Client: How can a small helical binder cover a patch of leucines, isoleucines and valines while accommodating the charged residues around it? That is the problem posed by this site on a bacterial LysR family transcriptional regulator.

The target sequence, possibly a single domain, is: MLDDLRALVEFAHAGSIAGAADRLFRTPSAITRQVQRLEAALGAELLDRSVKPPRLNSLGSKVLEQARDLLQRTEALKSLTSSDAEPHGLLRIGLAHALAEGTLIEPIQALTEKYPKVRLRLSSELTGELIHRLLAGELDVAAVLLPEGKTAPPPLLTNIIASDRMEIVQGAAGNYDQKDVVLVTHSANGS

The starting minibinder is: SLSLLEIATLLVDLIVDLKAYKRARRRGDRRGMRRAIRELRRRARKLSREFREVVDEFWEAIERR

Modelled complex:
Amino acid sequence: MLDDLRALVEFAHAGSIAGAADRLFRTPSAITRQVQRLEAALGAELLDRSVKPPRLNSLGSKVLEQARDLLQRTEALKSLTSSDAEPHGLLRIGLAHALAEGTLIEPIQALTEKYPKVRLRLSSELTGELIHRLLAGELDVAAVLLPEGKTAPPPLLTNIIASDRMEIVQGAAGNYDQKDVVLVTHSANGS
Amino acid sequence: SLSLLEIATLLVDLIVDLKAYKRARRRGDRRGMRRAIRELRRRARKLSREFREVVDEFWEAIERR
Repeated sequence: MLDDLRALVEFAHAGSIAGAADRLFRTPSAITRQVQRLEAALGAELLDRSVKPPRLNSLGSKVLEQARDLLQRTEALKSLTSSDAEPHGLLRIGLAHALAEGTLIEPIQALTEKYPKVRLRLSSELTGELIHRLLAGELDVAAVLLPEGKTAPPPLLTNIIASDRMEIVQGAAGNYDQKDVVLVTHSANGS
Repeated sequence: SLSLLEIATLLVDLIVDLKAYKRARRRGDRRGMRRAIRELRRRARKLSREFREVVDEFWEAIERR
């Protein structure tokens, strides 16, 4: 079942069976069988096969969220029993455009040199899209800009990391826009 | 895992403080530059000694540029 959950997760990420197969070093037919086994074990269809290419249905999106949580907790168990304490795994991070503008080379180099077994997947989108993708289970964590006092909708958890003061100087009297840099995760993922 | 969440937090902290540092540098604000470095180091202490080493190496590289 864990391998079948992983096939579902990679299908959702890649957007296709072929893409998931490439990422997992499997054949497309193997990925198809893994997803079908997962559907049989759960007693429900997770893909809408009436369209080409197939996509997750509503239940499939909910299962995907839980699958990501389970896989992440499984990795946490492995790290407790591993003689290798080195961090490892895939980390999908969404960044609000304002945070992704400018150079990310130095932060990324610092982390990849120290933690070479951690794979970082970074994307940049509008805050609303990041929240949506977190809820859909397509991201593990997002860094967003929220107006002071605002939080992400349940079940997401928020941690304020920094307060940023934006200065608006173009053609106007100096205006300040107070926003929080907020790390947003699922409650099950925060463990 | 907890370790992966800590790495995500550290990455975001590095990004935020680097942007604050670069804004301060453009203004010639030496106090702001030192504040950005101090803030990242303070937050990194809460994560682990290992993350503090990453932060220190990061700032050494930035200051050499």

Consultant: Every structure and every change in binding discussed here is computed, not measured. The binder has 65 residues, so higher numbers always belong to the target. Its first helix lays nonpolar side chains against target P107, L111 and nearby strands, while its third meets E106, A110, K114 and Y115.

Client: What does L2Y do?

Consultant: Predicted affinity rises, and this mutant becomes the working design. Neither leucine nor tyrosine holds a steady target contact from this N-terminal loop position, so the contacts leave the gain unexplained.

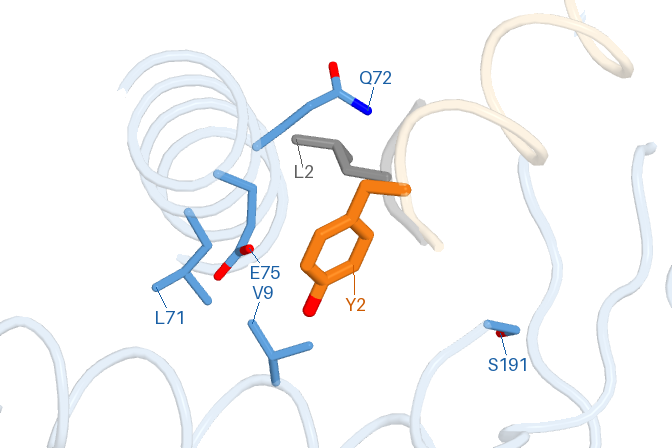
L2Y near target Q72 and E75, with the old binder laid onto the new pose, the old side chain gray, the new orange and target residues blue. Dashes in these pictures mark polar contacts in a single prediction; the text goes by what most predictions agree on, which may be fewer bonds.

Client: And D17S, in the first helix?

Consultant: Computed binding goes up, and S17 joins Y2 in the working design. Neither side chain engages the target. Elsewhere, binder A8 gains packing on L91 and L14 on L111, while binder K22 and R65 lose contacts with E106. Removing the charge may let the helix settle differently.

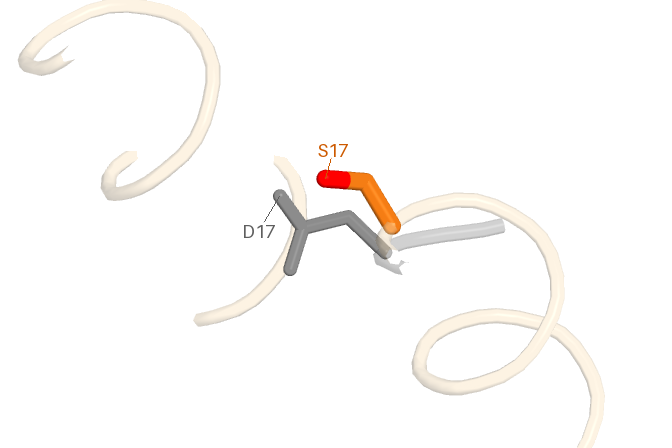
D17S, with no target residue close enough to be drawn.

Client: What about R65K, at the C-terminus?

Consultant: Predicted affinity holds level, so arginine stays. Lysine forms a salt bridge with target E106, where arginine now has no lasting contact. Such a pair at a chain end may be too exposed to add much.

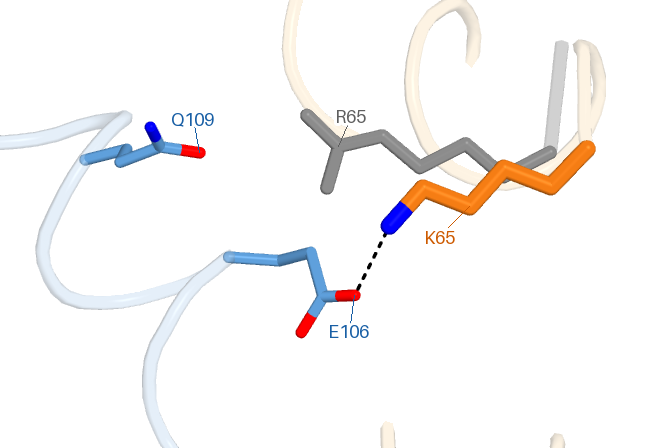
R65K beside target E106 and Q109.

Client: Does E39R, a charge reversal in the second helix, matter?

Consultant: Computed binding is essentially unchanged, and the mutation is set aside. Unlike glutamate, arginine reaches the target, hydrogen bonding to the I161 backbone. Other contacts are traded: binder Y2 gains Y115, while L18 loses E106.

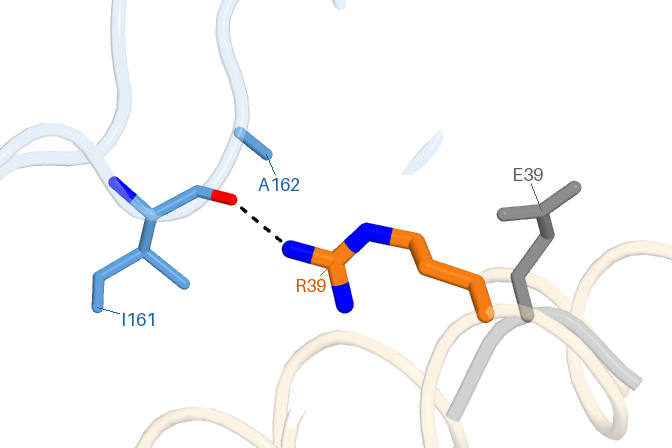
E39R with target I161 and A162.

Client: How does R43T fare, one turn along?

Consultant: It underperforms badly in silico. Arginine only grazes target I161, yet the threonine mutant cannot be placed reliably on the target. That slight contact hardly explains the loss, though a β-branched residue might weaken the helix.

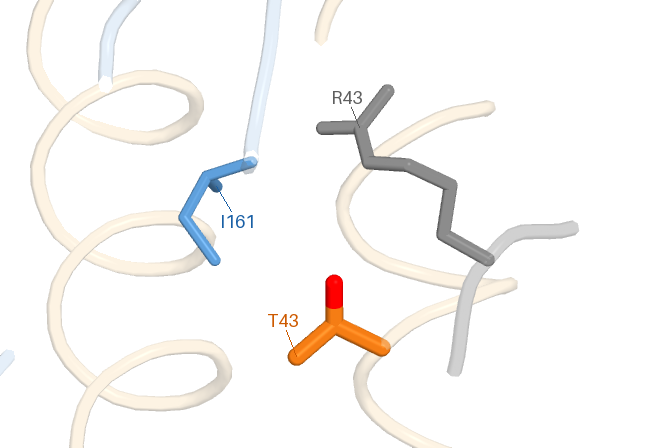
R43T near target I161, with the mutant laid onto the earlier design's pose.

Client: What if Y2D puts an acid in the opening loop?

Consultant: Predicted affinity is about the same, and Y2 remains. Aspartate, like tyrosine, finds no stable partner, suggesting that this position does not need an aromatic ring.

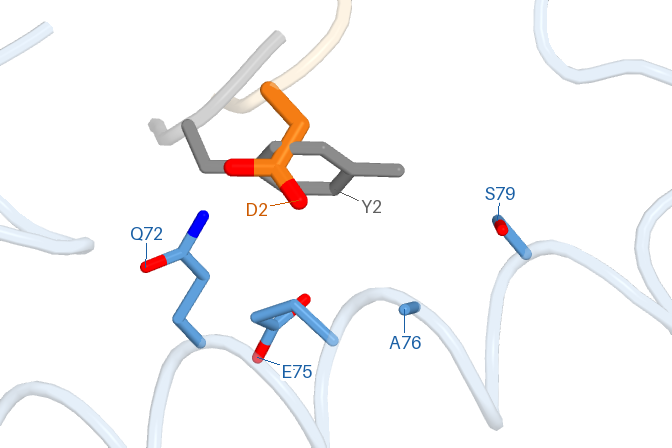
Y2D near target Q72, E75, A76 and S79.

Client: What comes of I7A with R23E, both in the first helix?

Consultant: Computed binding goes down sharply. Isoleucine rests on target P87 and Y115, whereas alanine only brushes L91 and L111. Glutamate gives up arginine's faint contact with D164, and binder L11 and L14 both lose L111. Lost nonpolar bulk and repulsion between acids are both plausible causes, and this pair cannot separate them.

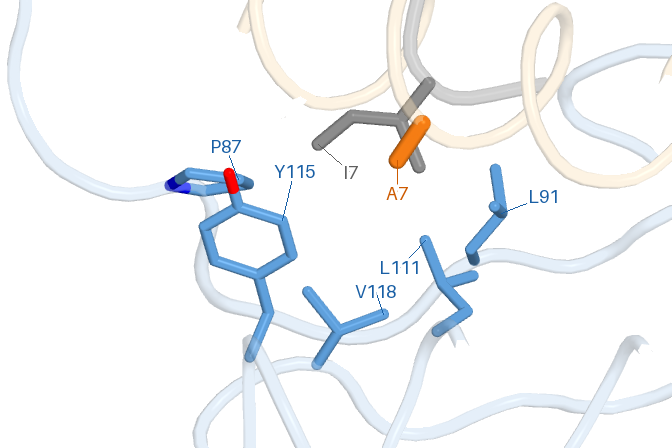
I7A among target P87, L91, L111 and Y115.

Client: And L14H, midway along that helix?

Consultant: Predicted affinity falls steeply. Leucine covers target P107 and L111, but histidine keeps only P107. A flat, polar ring probably suits this greasy surface poorly.

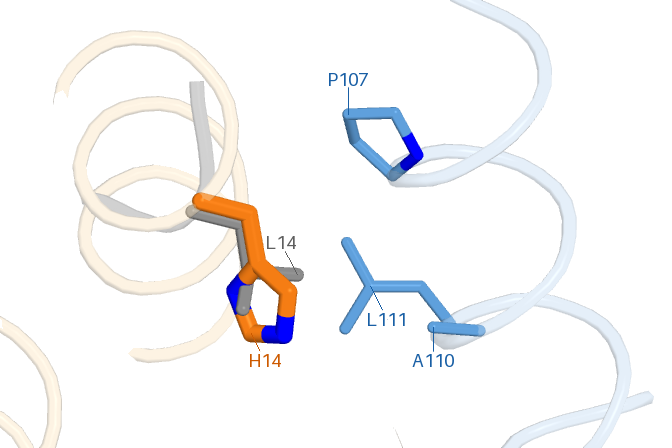
L14H facing target P107, A110 and L111.

Client: How about L4Y and T9Q, nearer its start?

Consultant: The pair underperforms by a wide margin in silico. Tyrosine trades leucine's packing on target V118 for L91 and a hydrogen bond to the H88 backbone. Glutamine keeps threonine's contacts with I161 and L183 and hydrogen bonds to N159. However, binder A8, V12 and L14 lose L91, A143 and L111 respectively. One or both larger residues may unseat the helix.

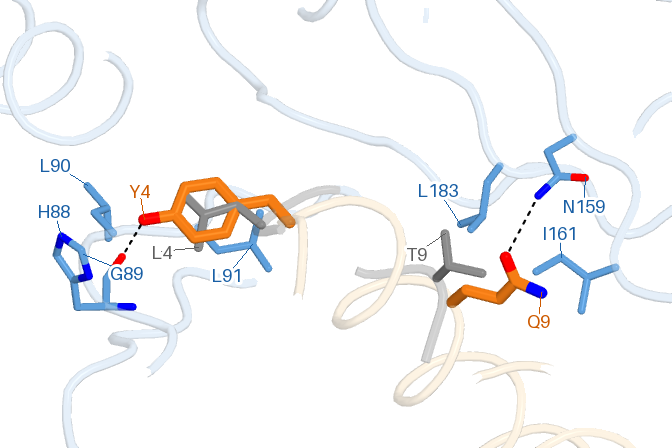
L4Y and T9Q with target H88, L91, N159, I161 and L183.

Client: What happens with the neighbouring mutations L10Q and L11F?

Consultant: Computed binding goes down a long way. In the first helix, glutamine exchanges leucine's packing on target L111 for a hydrogen bond to Y115. Phenylalanine retains P107 and L111 and adds I93, I108 and L122. Meanwhile binder L14 loses L111, and F51 loses Y115. Poorer nonpolar cover of L111 could be responsible, but neither mutation is isolated here.

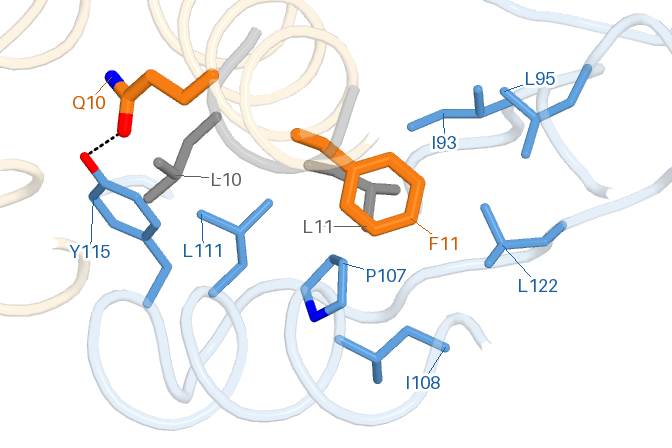
L10Q and L11F with target I93, P107, I108, L111, Y115 and L122.

Client: What does V54Y do in the third helix?

Consultant: Predicted affinity falls heavily. Tyrosine keeps valine's contacts with target A110 and K114 and hydrogen bonds to the backbone of A110 and L111, but binder L14 loses L111. The bulky ring may prop the helices apart.

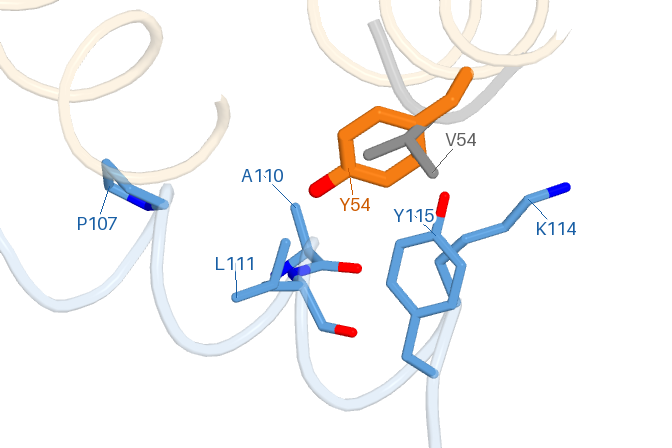
V54Y against target A110, L111 and K114.

Client: And E6R, early in the first helix?

Consultant: It ties with the working design in silico and is not kept. Glutamate has no regular partner, and arginine merely skims target Q72, as might be expected at the rim of an interface.

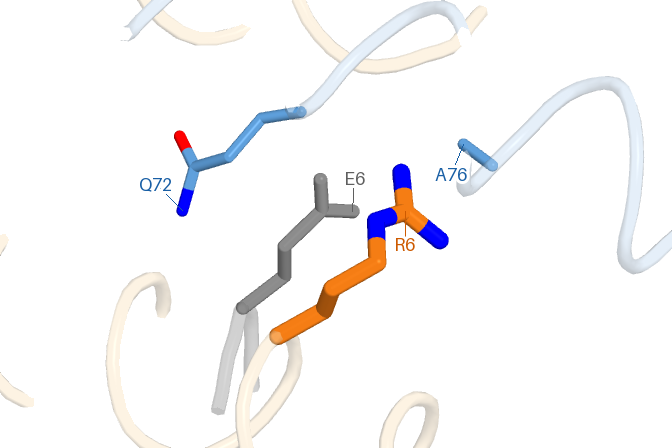
E6R near target Q72 and A76.

Client: L10V and L14V both keep that helix's residues nonpolar. What is their effect?

Consultant: Computed binding goes down severely. Both leucines lie against target L111, with L14 also on P107, while the double mutant has no dependable modelled placement. Valine's shorter reach and lower helix propensity could matter at either position.

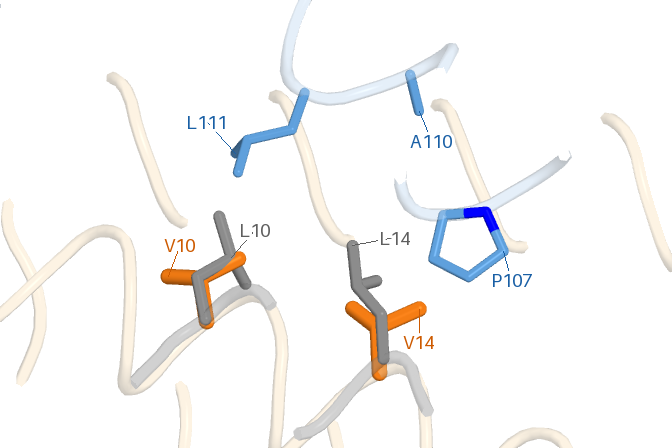
L10V and L14V with target P107, A110 and L111.

Client: What about L11Y alone?

Consultant: Predicted affinity falls. Tyrosine keeps leucine's contacts with target P107 and L111 and extends to I93, I108, L120 and L122, while binder L14 loses L111. Burying a hydroxyl among hydrocarbons may cost more than the added packing returns.

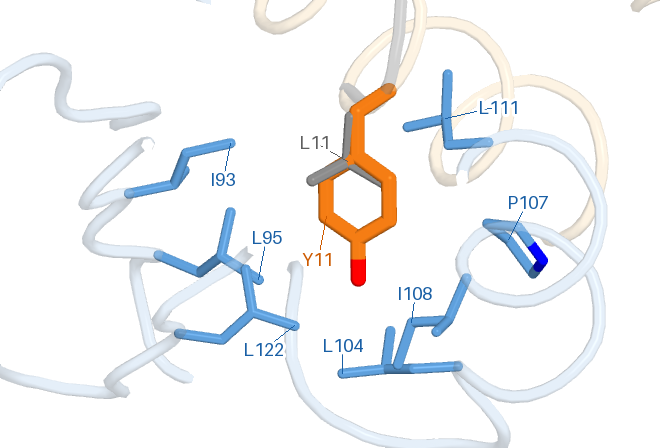
L11Y among target I93, P107, I108, L111 and L122.

Client: And the same side chain two residues earlier, T9Y?

Consultant: Computed binding stays about where it is, so threonine is retained. Tyrosine preserves the packing on target I161 and L183 and adds a hydrogen bond to N159. There seems to be room for a ring, but little reward.

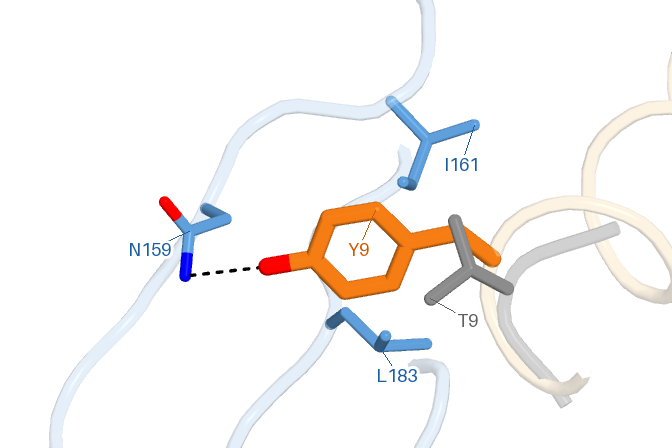
T9Y beside target N159, I161 and L183.

Client: How do I15E and R65Q fare together?

Consultant: This mutant greatly underperforms in silico, with no trustworthy bound arrangement. Binder I15 sits in the first helix against target L104 and P107, whereas terminal R65 has no steady partner. A charge forced into a nonpolar patch is the likelier cause, though the pairing leaves that unproven.

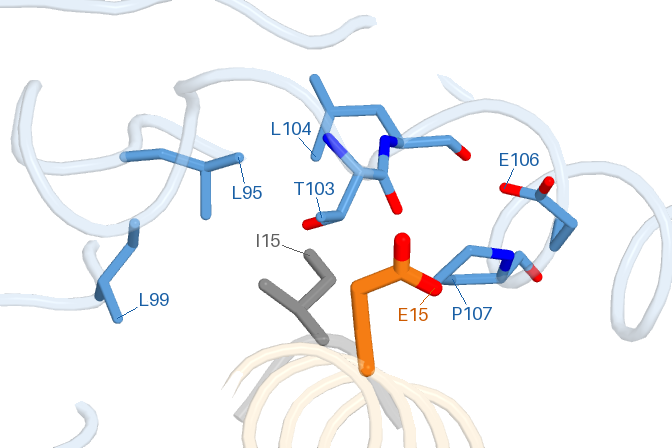
I15E near target L95, L104 and P107, with the mutant laid onto the earlier design's pose.

Client: What about Y2L combined with L11F?

Consultant: Predicted affinity rises, and both enter the working design. The restored leucine touches target P87 and Y115, where tyrosine has no settled contact. Phenylalanine keeps P107 and L111 and adds I93, I108 and L122, and binder I15 gains L95. The ring plausibly fills the pocket without the hydroxyl of L11Y, and unlike in the L10Q pairing, binder L10 and L14 still cover L111. Even so, the gain belongs to the two mutations jointly.

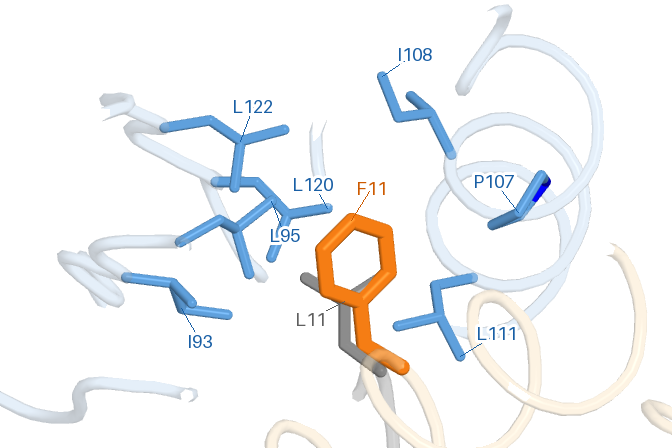
L11F among target I93, P107, I108, L111 and L122.

Client: What does E39R do on this background?

Consultant: Computed binding shows no real change, so glutamate stays. Arginine again reaches from the second helix to the target I161 backbone and also touches A162, contacts that glutamate lacks. Binder R23 loses its salt bridge with D164, which may offset them.

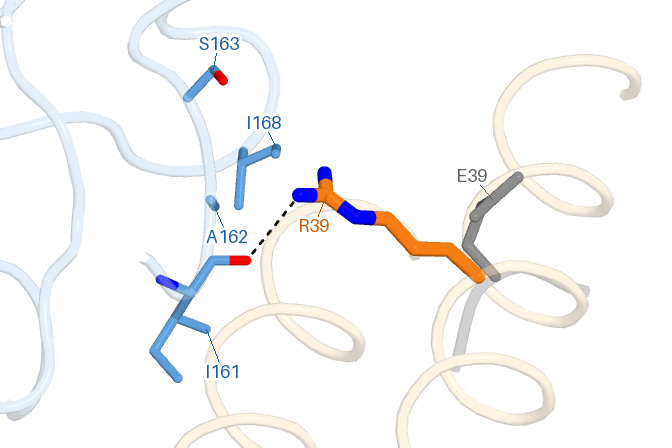
E39R with target I161, A162, S163 and I168.

Client: Which design is best overall?

Consultant: The one carrying D17S and L11F, with position 2 back to leucine. It far outperforms the starting design in silico, and its interface is predicted with confidence.

Its sequence is: SLSLLEIATLFVDLIVSLKAYKRARRRGDRRGMRRAIRELRRRARKLSREFREVVDEFWEAIERR

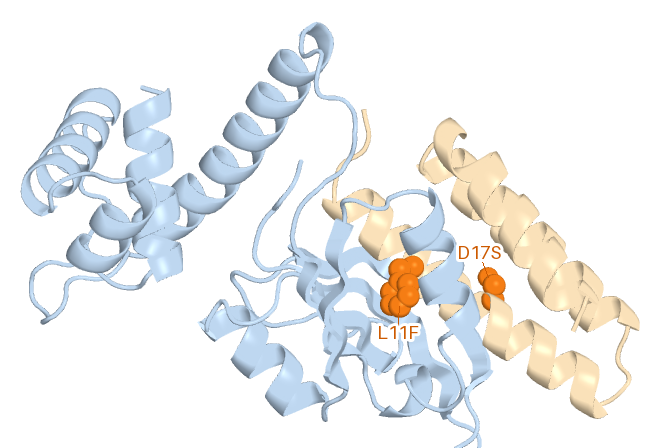
The whole final complex, with the target pale blue, the binder pale orange and the side chains changed by D17S and L11F as orange spheres.

Client: So what does this target want from a binder?

Consultant: The predictions favor an unbroken nonpolar face on the first helix: binder I7, L10 and L14 around target L111, F11 reaching toward I93 and L122, and I15 on L95, L104 and P107. Compact A8 and V12 meet the strands, as does L4. From the third helix, V54 and F58 cover target A110 and its neighbours. Polar contacts border this core, with binder K19 bonding to the backbone of A98 and E101, R23 pairing with D164 and E53 with K114. Serine is preferred to aspartate at 17, and arginine to threonine at 43, while positions 2, 6, 9, 39 and 65 tolerate some variety.

The predictions argue against polar or shorter residues in the core, a hydroxyl on the ring at 11, and tyrosine at 54. Extra hydrogen bonds and salt bridges at the rim bring no clear computed gain, so the favored designs put close nonpolar packing around target P107 and L111 first.